The binder covered a patch of rubrerythrin where a helix rich in glutamate lies beside a stretch bearing lysine, proline and tryptophan side chains. The binder itself was a helical miniprotein of 67 residues. All structures and effects on binding described here were computed, and none was measured.

Target sequence: MKPTENLGSFLAHAVVLEDEAAQRYDELAEAMRQHNNPEVTDLFERMAGYSRLHRAEATDLAERYAGGLPALKPWEFNWPGMESPESASMEGSHYLMTAHHALKLALGAERSAQAFYAGVAAAATTDRIRELATEFAEEEADHARQLIDWLERVPPPDPGWDEDLDPPVEVE

Starting binder sequence: MTLVERLMEQLQAAYDSGVSHEELYATSKRLYDELDAHVEDPNDPDVKHLFRILRYLMRQNAREIAQ

Here is the predicted structure of the unmutated complex.
């Protein structure tokens, strides 16, 4: 079922996105803790918290308005407008990652989520899906703005980091 | 049957049979490597979709194994 046409499907997609976001922020927070960067660690812990709250909100909306979350198989998900942020995973760069690299990865992931929600909003067949997807896209845009503000406050990366084909790899 | 269709059927059969997290991880990785080695057009939407599913399953099952 397409997330643009079925409220339960849309909310099931949102739950997966928010769950993946929470796990990503936990991993980024741990990487920053290992680099003794408590301010960015705290930021990522708060972002993980926001993602868990959004996951809970999507689950609650599904219970109240869609008869619960549908049990979609992995191949039943359809991610229009979203790149595949898992292929730009942080896994090869955790303990060597700078705050700048971590913030860039987080920003890319937030922009991918925003693109998904905006894509659903643009193609939604019901007002309920359009309104929720628009609201969720705006929330992701706000998260992206926070990350951009933090990027302006951390040291720039060393020259040549974006040409390294080994970890860490810039988000693409 | 195309490469993507064949690999998708193997994935769905493994998933639906309820294999362990370790087995589903191993199956997902094997199918990923086979797709990567034999795909002719990596920009085919069906190829991209299958790669995404396989990466997702590897990540999720690795987390379950680590718990």

In the starting model, helix 1 of the binder lay against target Lys73, Pro74 and Trp75. Helix 3 also touched Pro74 and Trp75 and reached across to target Val16, Glu20, Gln23 and Glu27. Every substitution was made in the binder, and each step began from the best design so far.

Step 1 combined Y15S and R63N. Binder Tyr15 had rested against target Lys73, Pro74 and Trp75, and Arg63 against target Gln23. The pair was predicted to make a far looser binder than the starting design, which was retained. The variant could not be placed reliably on the target. Both new side chains are much shorter, so lost contact surface was a plausible cause, although their effects could not be separated.

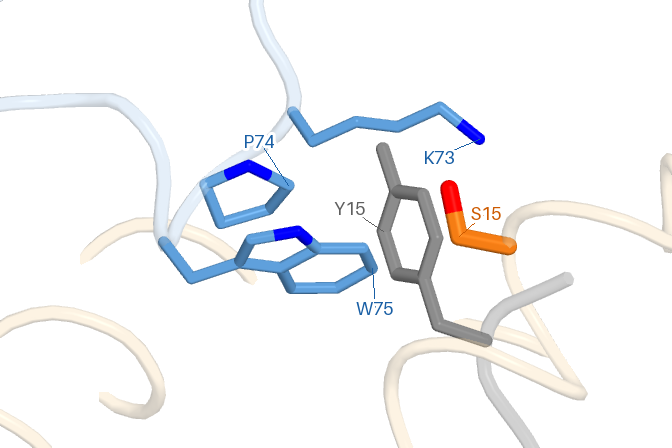
Y15S beside target Lys73, Pro74 and Trp75, with the old side chain in gray, the new one in orange and the target residues in blue. These views use one predicted model apiece and draw its polar contacts as dashes; the description keeps to bonds found in a majority of the models.

Step 2 introduced Q12K and R55E. Gln12 in helix 1 had leaned on target Trp75, while Arg55 in helix 3 had no regular partner. With these substitutions, predicted binding went up, and both were carried forward. Lys12 still lay on Trp75, and Glu55 formed a hydrogen bond to target Ser84 while touching the like-charged target Glu86. The new bond may have outweighed that repulsion, or the long, positive lysine may have suited the tryptophan ring.

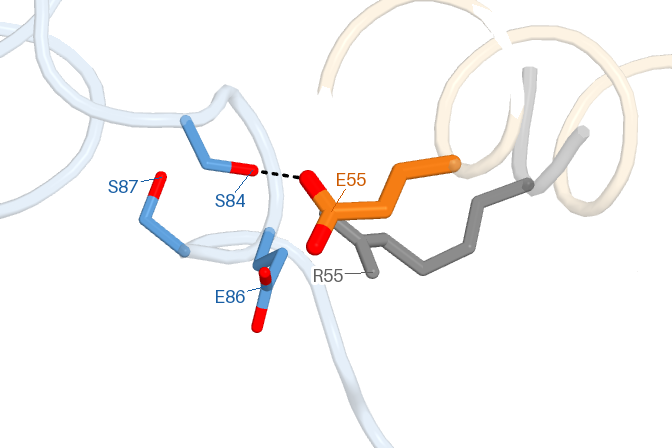
R55E with target Ser84, Glu86 and Ser87.

Step 3 made Y15L, D16L and R63L. Binder Tyr15 had covered target Lys73 through Trp75, Asp16 had formed a salt bridge with target Lys73, and Arg63 had hydrogen-bonded to target Gln23. Against the best design so far, the variant lost on predicted affinity and was set aside. The binder sat in a different position, with Leu15 on target Ala56, Glu57 and Asp60, Leu16 on Ala56, and Leu63 without a lasting contact. Leucine offers neither an aromatic ring nor a polar tip, so it probably could not preserve the interactions that had specified the original site.

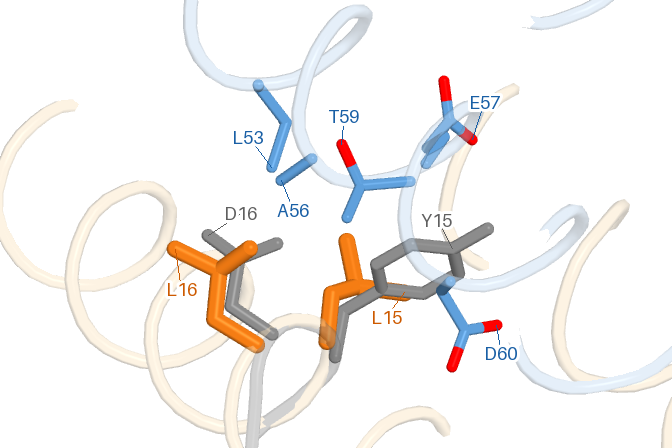
Y15L and D16L with target Ala56, Glu57 and Asp60.

Step 4 tested M8I, R52L and I53Y. In the binder, Met8 had touched target Trp75, Arg52 had lain along target Trp79, and Ile53 had met target Pro74 and Trp75. The substitutions were predicted to loosen binding greatly and were dropped. No dependable model of the complex emerged. Tyrosine may have been too bulky for the space beside Pro74 and Trp75, and the branched isoleucine may have lacked the reach of methionine.

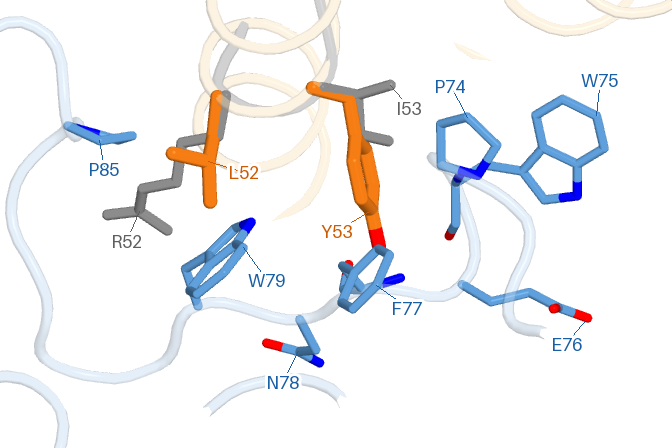
I53Y and R52L with target Pro74, Trp75, Phe77 and Trp79.

Step 5 brought together K12L, Y15L and R59Q. Binder Lys12 and Tyr15 had both contacted target Trp75, the tyrosine also reaching Lys73 and Pro74, and Arg59 had formed a salt bridge with target Glu20. Computed binding fell steeply, leaving the best design so far unchanged. The variant had no well-defined position on the target. Tyr15 had now been replaced in three unfavorable variants, which suggested that its ring mattered, though the loss of charge at position 59 could also have contributed.

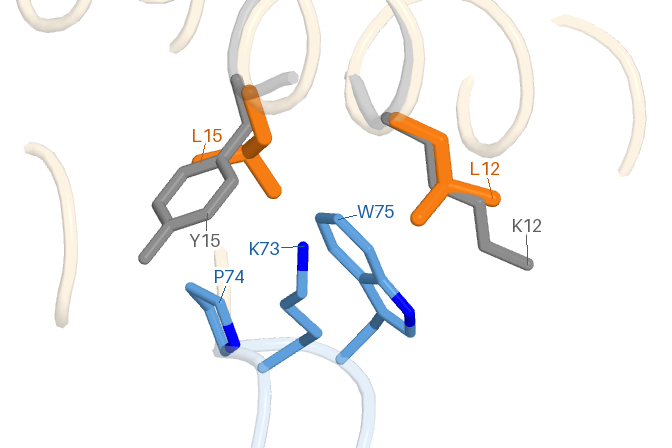
Y15L and K12L with target Lys73, Pro74 and Trp75.

Step 6 comprised S28A, N43D and I53T. Ser28 in helix 2 and Asn43 in a loop had made no consistent contact with the target, whereas Ile53 had sat against target Pro74 and Trp75. The variant won on predicted affinity and became the best design so far. Thr53 kept both partners as the binder shifted. Binder His49 now touched Trp75 and hydrogen-bonded to its backbone, and binder Tyr56 reached Pro74. The smaller threonine may have let helix 3 settle more snugly, but indirect effects of the other two substitutions could not be excluded.

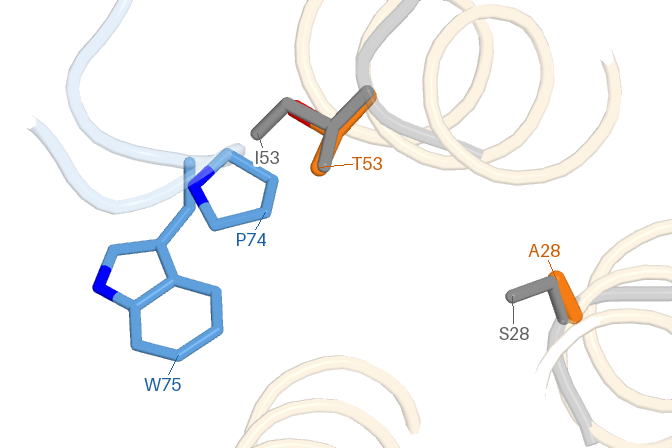
I53T and S28A, shown with target Pro74 and Trp75.

Step 7 paired E55R with R59Q. Binder Glu55 had hydrogen-bonded to target Ser84, and Arg59 had held its salt bridge to target Glu20. The result was modelled as a looser binder and was not kept. Arg55 only grazed target Pro85 and Glu86, and Gln59 touched Glu20 with no charge to pair with it. As the binder shifted, its His49 gained a hydrogen bond to the backbone of target Phe77, but its Gln60 and Arg63 lost theirs to target Glu20 and Gln23. A weakened polar network along helix 3 was the likely explanation.

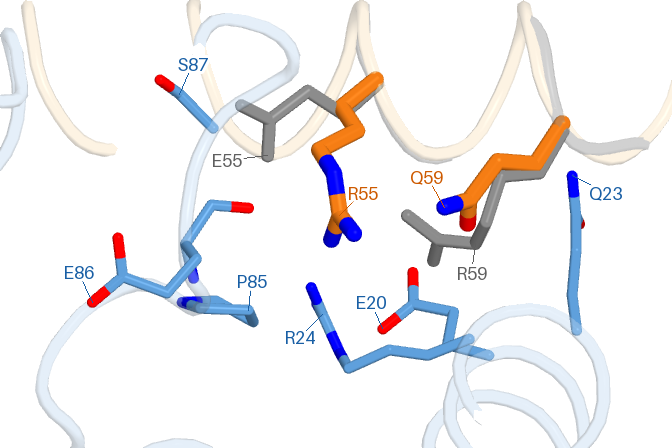
R59Q and E55R with target Glu20, Gln23, Pro85 and Glu86.

Step 8 made M8V and D36P. Binder Met8 had rested on target Trp75, and Asp36 in helix 2 had no regular target partner. Predicted binding dropped sharply, and neither substitution was retained. Val8 no longer held contact with Trp75, and binder His49 also ceased to lie against it. Valine was probably too short to reach the ring, while proline, which cannot donate a backbone hydrogen bond, may have distorted helix 2.

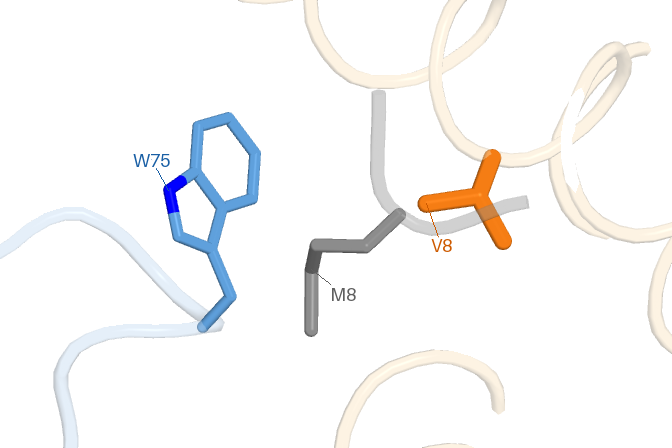
M8V with target Trp75.

Step 9 tested Y25F, R52Q and Q60G. Tyr25 in helix 2 had lain outside the interface, Arg52 had by then formed a salt bridge with target Glu83, and Gln60 had hydrogen-bonded to target Glu20. The variant roughly tied on predicted affinity, so the best design so far stood. Gln52 lay against target Trp79, and neither Phe25 nor Gly60 engaged the target. The binder shifted, and its His49 gained a hydrogen bond to the backbone of target Phe77. Either the new contacts offset the lost ones, or the lost ones had contributed little.

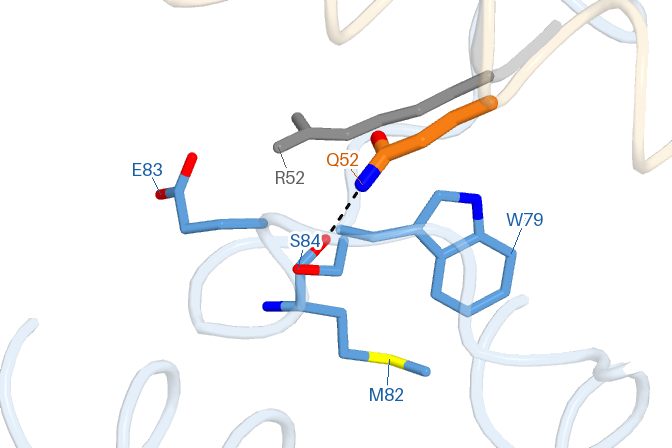
R52Q with target Trp79, Met82, Glu83 and Ser84.

Step 10 changed two neighbors in helix 1, with Y15R and D16H. Tyr15 had spanned target Lys73, Pro74 and Trp75, and Asp16 had paired with Lys73. The substitutions were expected to give a much looser binder and were discarded. The computation found no convincing bound arrangement. Removing a negative charge and adding a positive one beside Lys73 probably turned attraction into repulsion, in addition to the loss of the tyrosine ring.

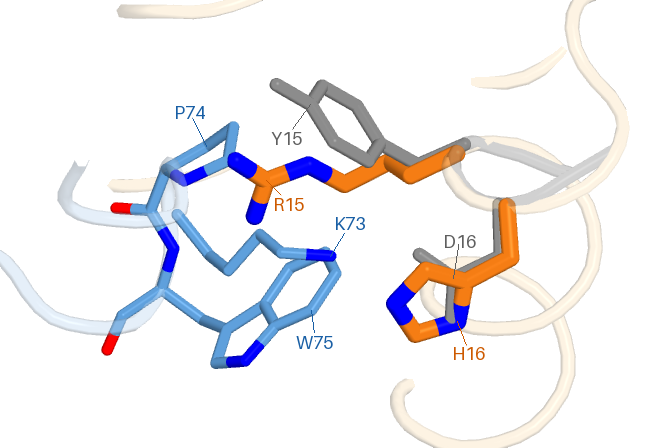
Y15R and D16H with target Lys73, Pro74 and Trp75.

Step 11 combined D16P, K29Q and T53R. Binder Asp16 had bridged to target Lys73, Lys29 in helix 2 had no lasting target contact, and Thr53 had touched target Pro74 and Trp75. Modelled binding went down by a wide margin, and the variant was rejected. Its placement on the target was uncertain. Proline removed the acidic group and may have disturbed helix 1, and arginine, like tyrosine earlier, may have been too large for position 53.

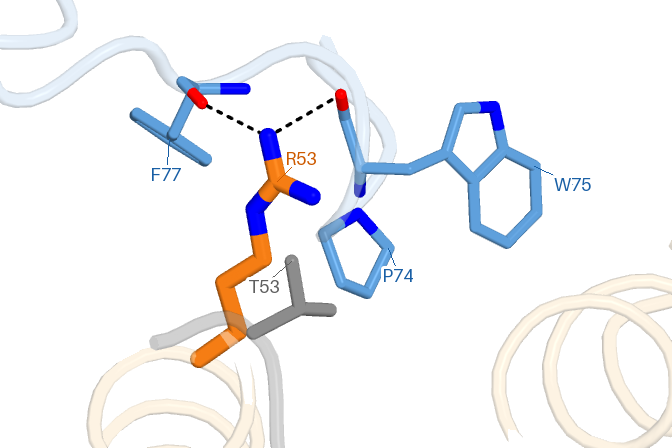
T53R with target Pro74, Trp75 and Phe77.

Step 12 introduced R59Q and E64A in helix 3. Arg59 had been paired with target Glu20, whereas Glu64 had no consistent partner. Against the best design so far, this variant lost on computed affinity and was not adopted. Gln59 merely brushed target Glu20 and Ser87, and binder Gln60 lost its hydrogen bond to Glu20. The resemblance to step 7 suggested that a neutral amide was a poor replacement for arginine opposite this glutamate.

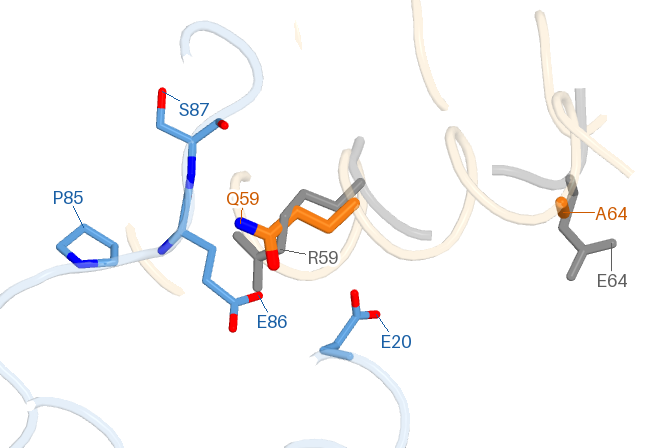
R59Q and E64A with target Glu20, Pro85, Glu86 and Ser87.

Step 13 made M1P and V39A, at two binder loop positions that had not engaged the target. The binder was predicted to be neither appreciably tighter nor looser, and the substitutions were not carried forward. Both new residues stayed out of the interface. Binder Arg52 gained a hydrogen bond to the backbone of target Trp79, while binder His49 stopped resting on target Trp75, and these small changes may have balanced.

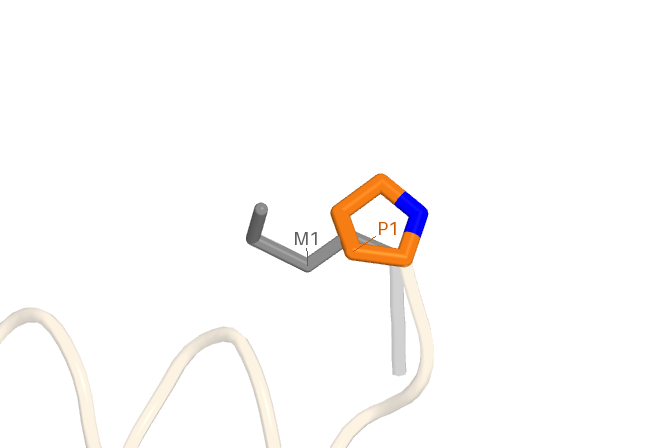
M1P, with no target residue near enough to be drawn.

Step 14 altered three consecutive residues of helix 3 with E55R, Y56A and L57K. Glu55 had hydrogen-bonded to target Ser84, Tyr56 had nestled among target Val16, Pro74 and Phe77, and Leu57 had touched Pro74. Predicted binding fell far below that of the best design so far, which was retained. No reliable bound structure was obtained. Removing the ring and placing a charge beside Pro74 probably disrupted a hydrophobic cluster, although no substitution could be blamed individually.

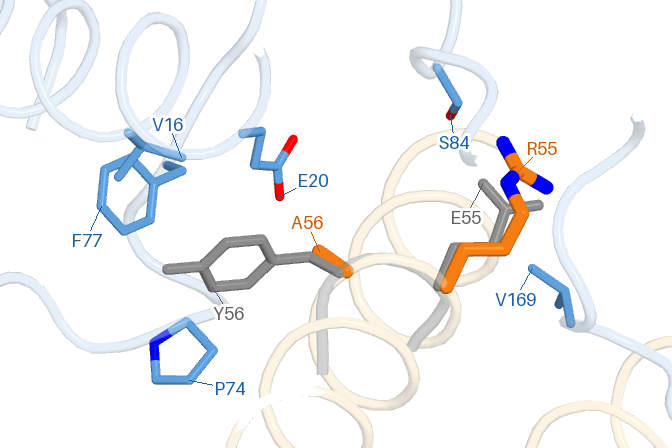
E55R and Y56A with target Val16, Glu20, Pro74, Phe77 and Ser84.

Step 15 paired L24M in helix 2 with E64A in helix 3. Neither Leu24 nor Glu64 had been in regular contact with the target. The variant won on predicted affinity and became the best design so far. The new residues also had no target partners, but the binder shifted. Its Gln60 gained a hydrogen bond to target Gln23, and its Arg63 formed salt bridges with target Glu20 and Glu27. These bonds plausibly accounted for the gain, though the contacts did not explain the shift itself. Because E64A was also present in step 12, R59Q appeared the likelier cause of that earlier loss.

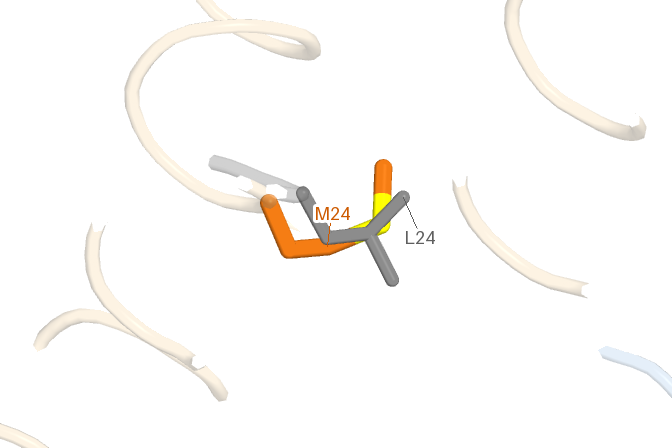
L24M, with no target residue close enough to be shown.

Step 16 tested K12V, E55K and R59S. Binder Lys12 had lain on target Trp75, Glu55 had by now only skimmed target Pro85, and Arg59 had bridged to target Glu20. The substitutions were predicted to make a looser binder and were not kept. Val12 still touched Trp75, Lys55 came near the like-charged target Arg24, and Ser59 hydrogen-bonded to target Gln23. In the shifted complex, binder Tyr56 exchanged target Glu20 for Phe77, and Arg63 gained a salt bridge to target Asp19. Binder Tyr15 lost contact with target Lys73, and Gln60 lost its bond to Glu20. Poorer engagement of Glu20 and repulsion from Arg24 probably outweighed the additions.

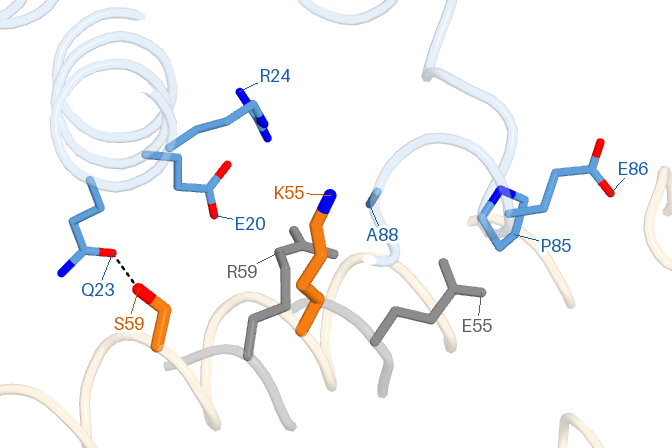
E55K and R59S with target Glu20, Gln23, Arg24 and Pro85.

The best design overall came from step 15 and carried Q12K, L24M, S28A, N43D, I53T, R55E and E64A. It was predicted to bind far better than the starting design, and its interface was modelled with confidence.

Final binder sequence: MTLVERLMEQLKAAYDSGVSHEEMYATAKRLYDELDAHVEDPDDPDVKHLFRTLEYLMRQNARAIAQ

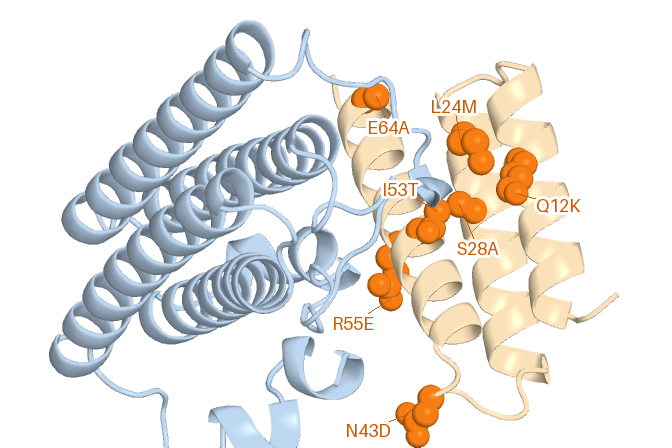
The whole final complex, with the target in pale blue, the binder in pale orange and the side chains that differ from the start as orange spheres.

Taken together, the predictions favored a binder that surrounded target Pro74 and Trp75 with closely fitting side chains, although every step changed several residues and individual roles remained inferences. On the binder, this meant aromatic rings at Tyr15 and Tyr56, nonpolar side chains at Met8, Leu11 and Leu57, and a compact residue such as threonine at position 53. Binder Lys12 and His49 added further contact with Trp75, the histidine also bonding to its backbone.

Around that cluster, the predictions favored complementary charge: binder Asp16 opposite target Lys73, Arg59 opposite target Glu20, and Arg63 opposite target Glu20, Gln23 and Glu27. Binder Arg52 and Gln60 appeared more replaceable, and substitutions outside the interface could improve the modelled fit. They disfavored variants that removed either interface tyrosine, put a β-branched residue at position 8, enlarged residue 53, neutralized Asp16 or Arg59, placed a positive charge at position 55 or 57, or introduced proline into a helix.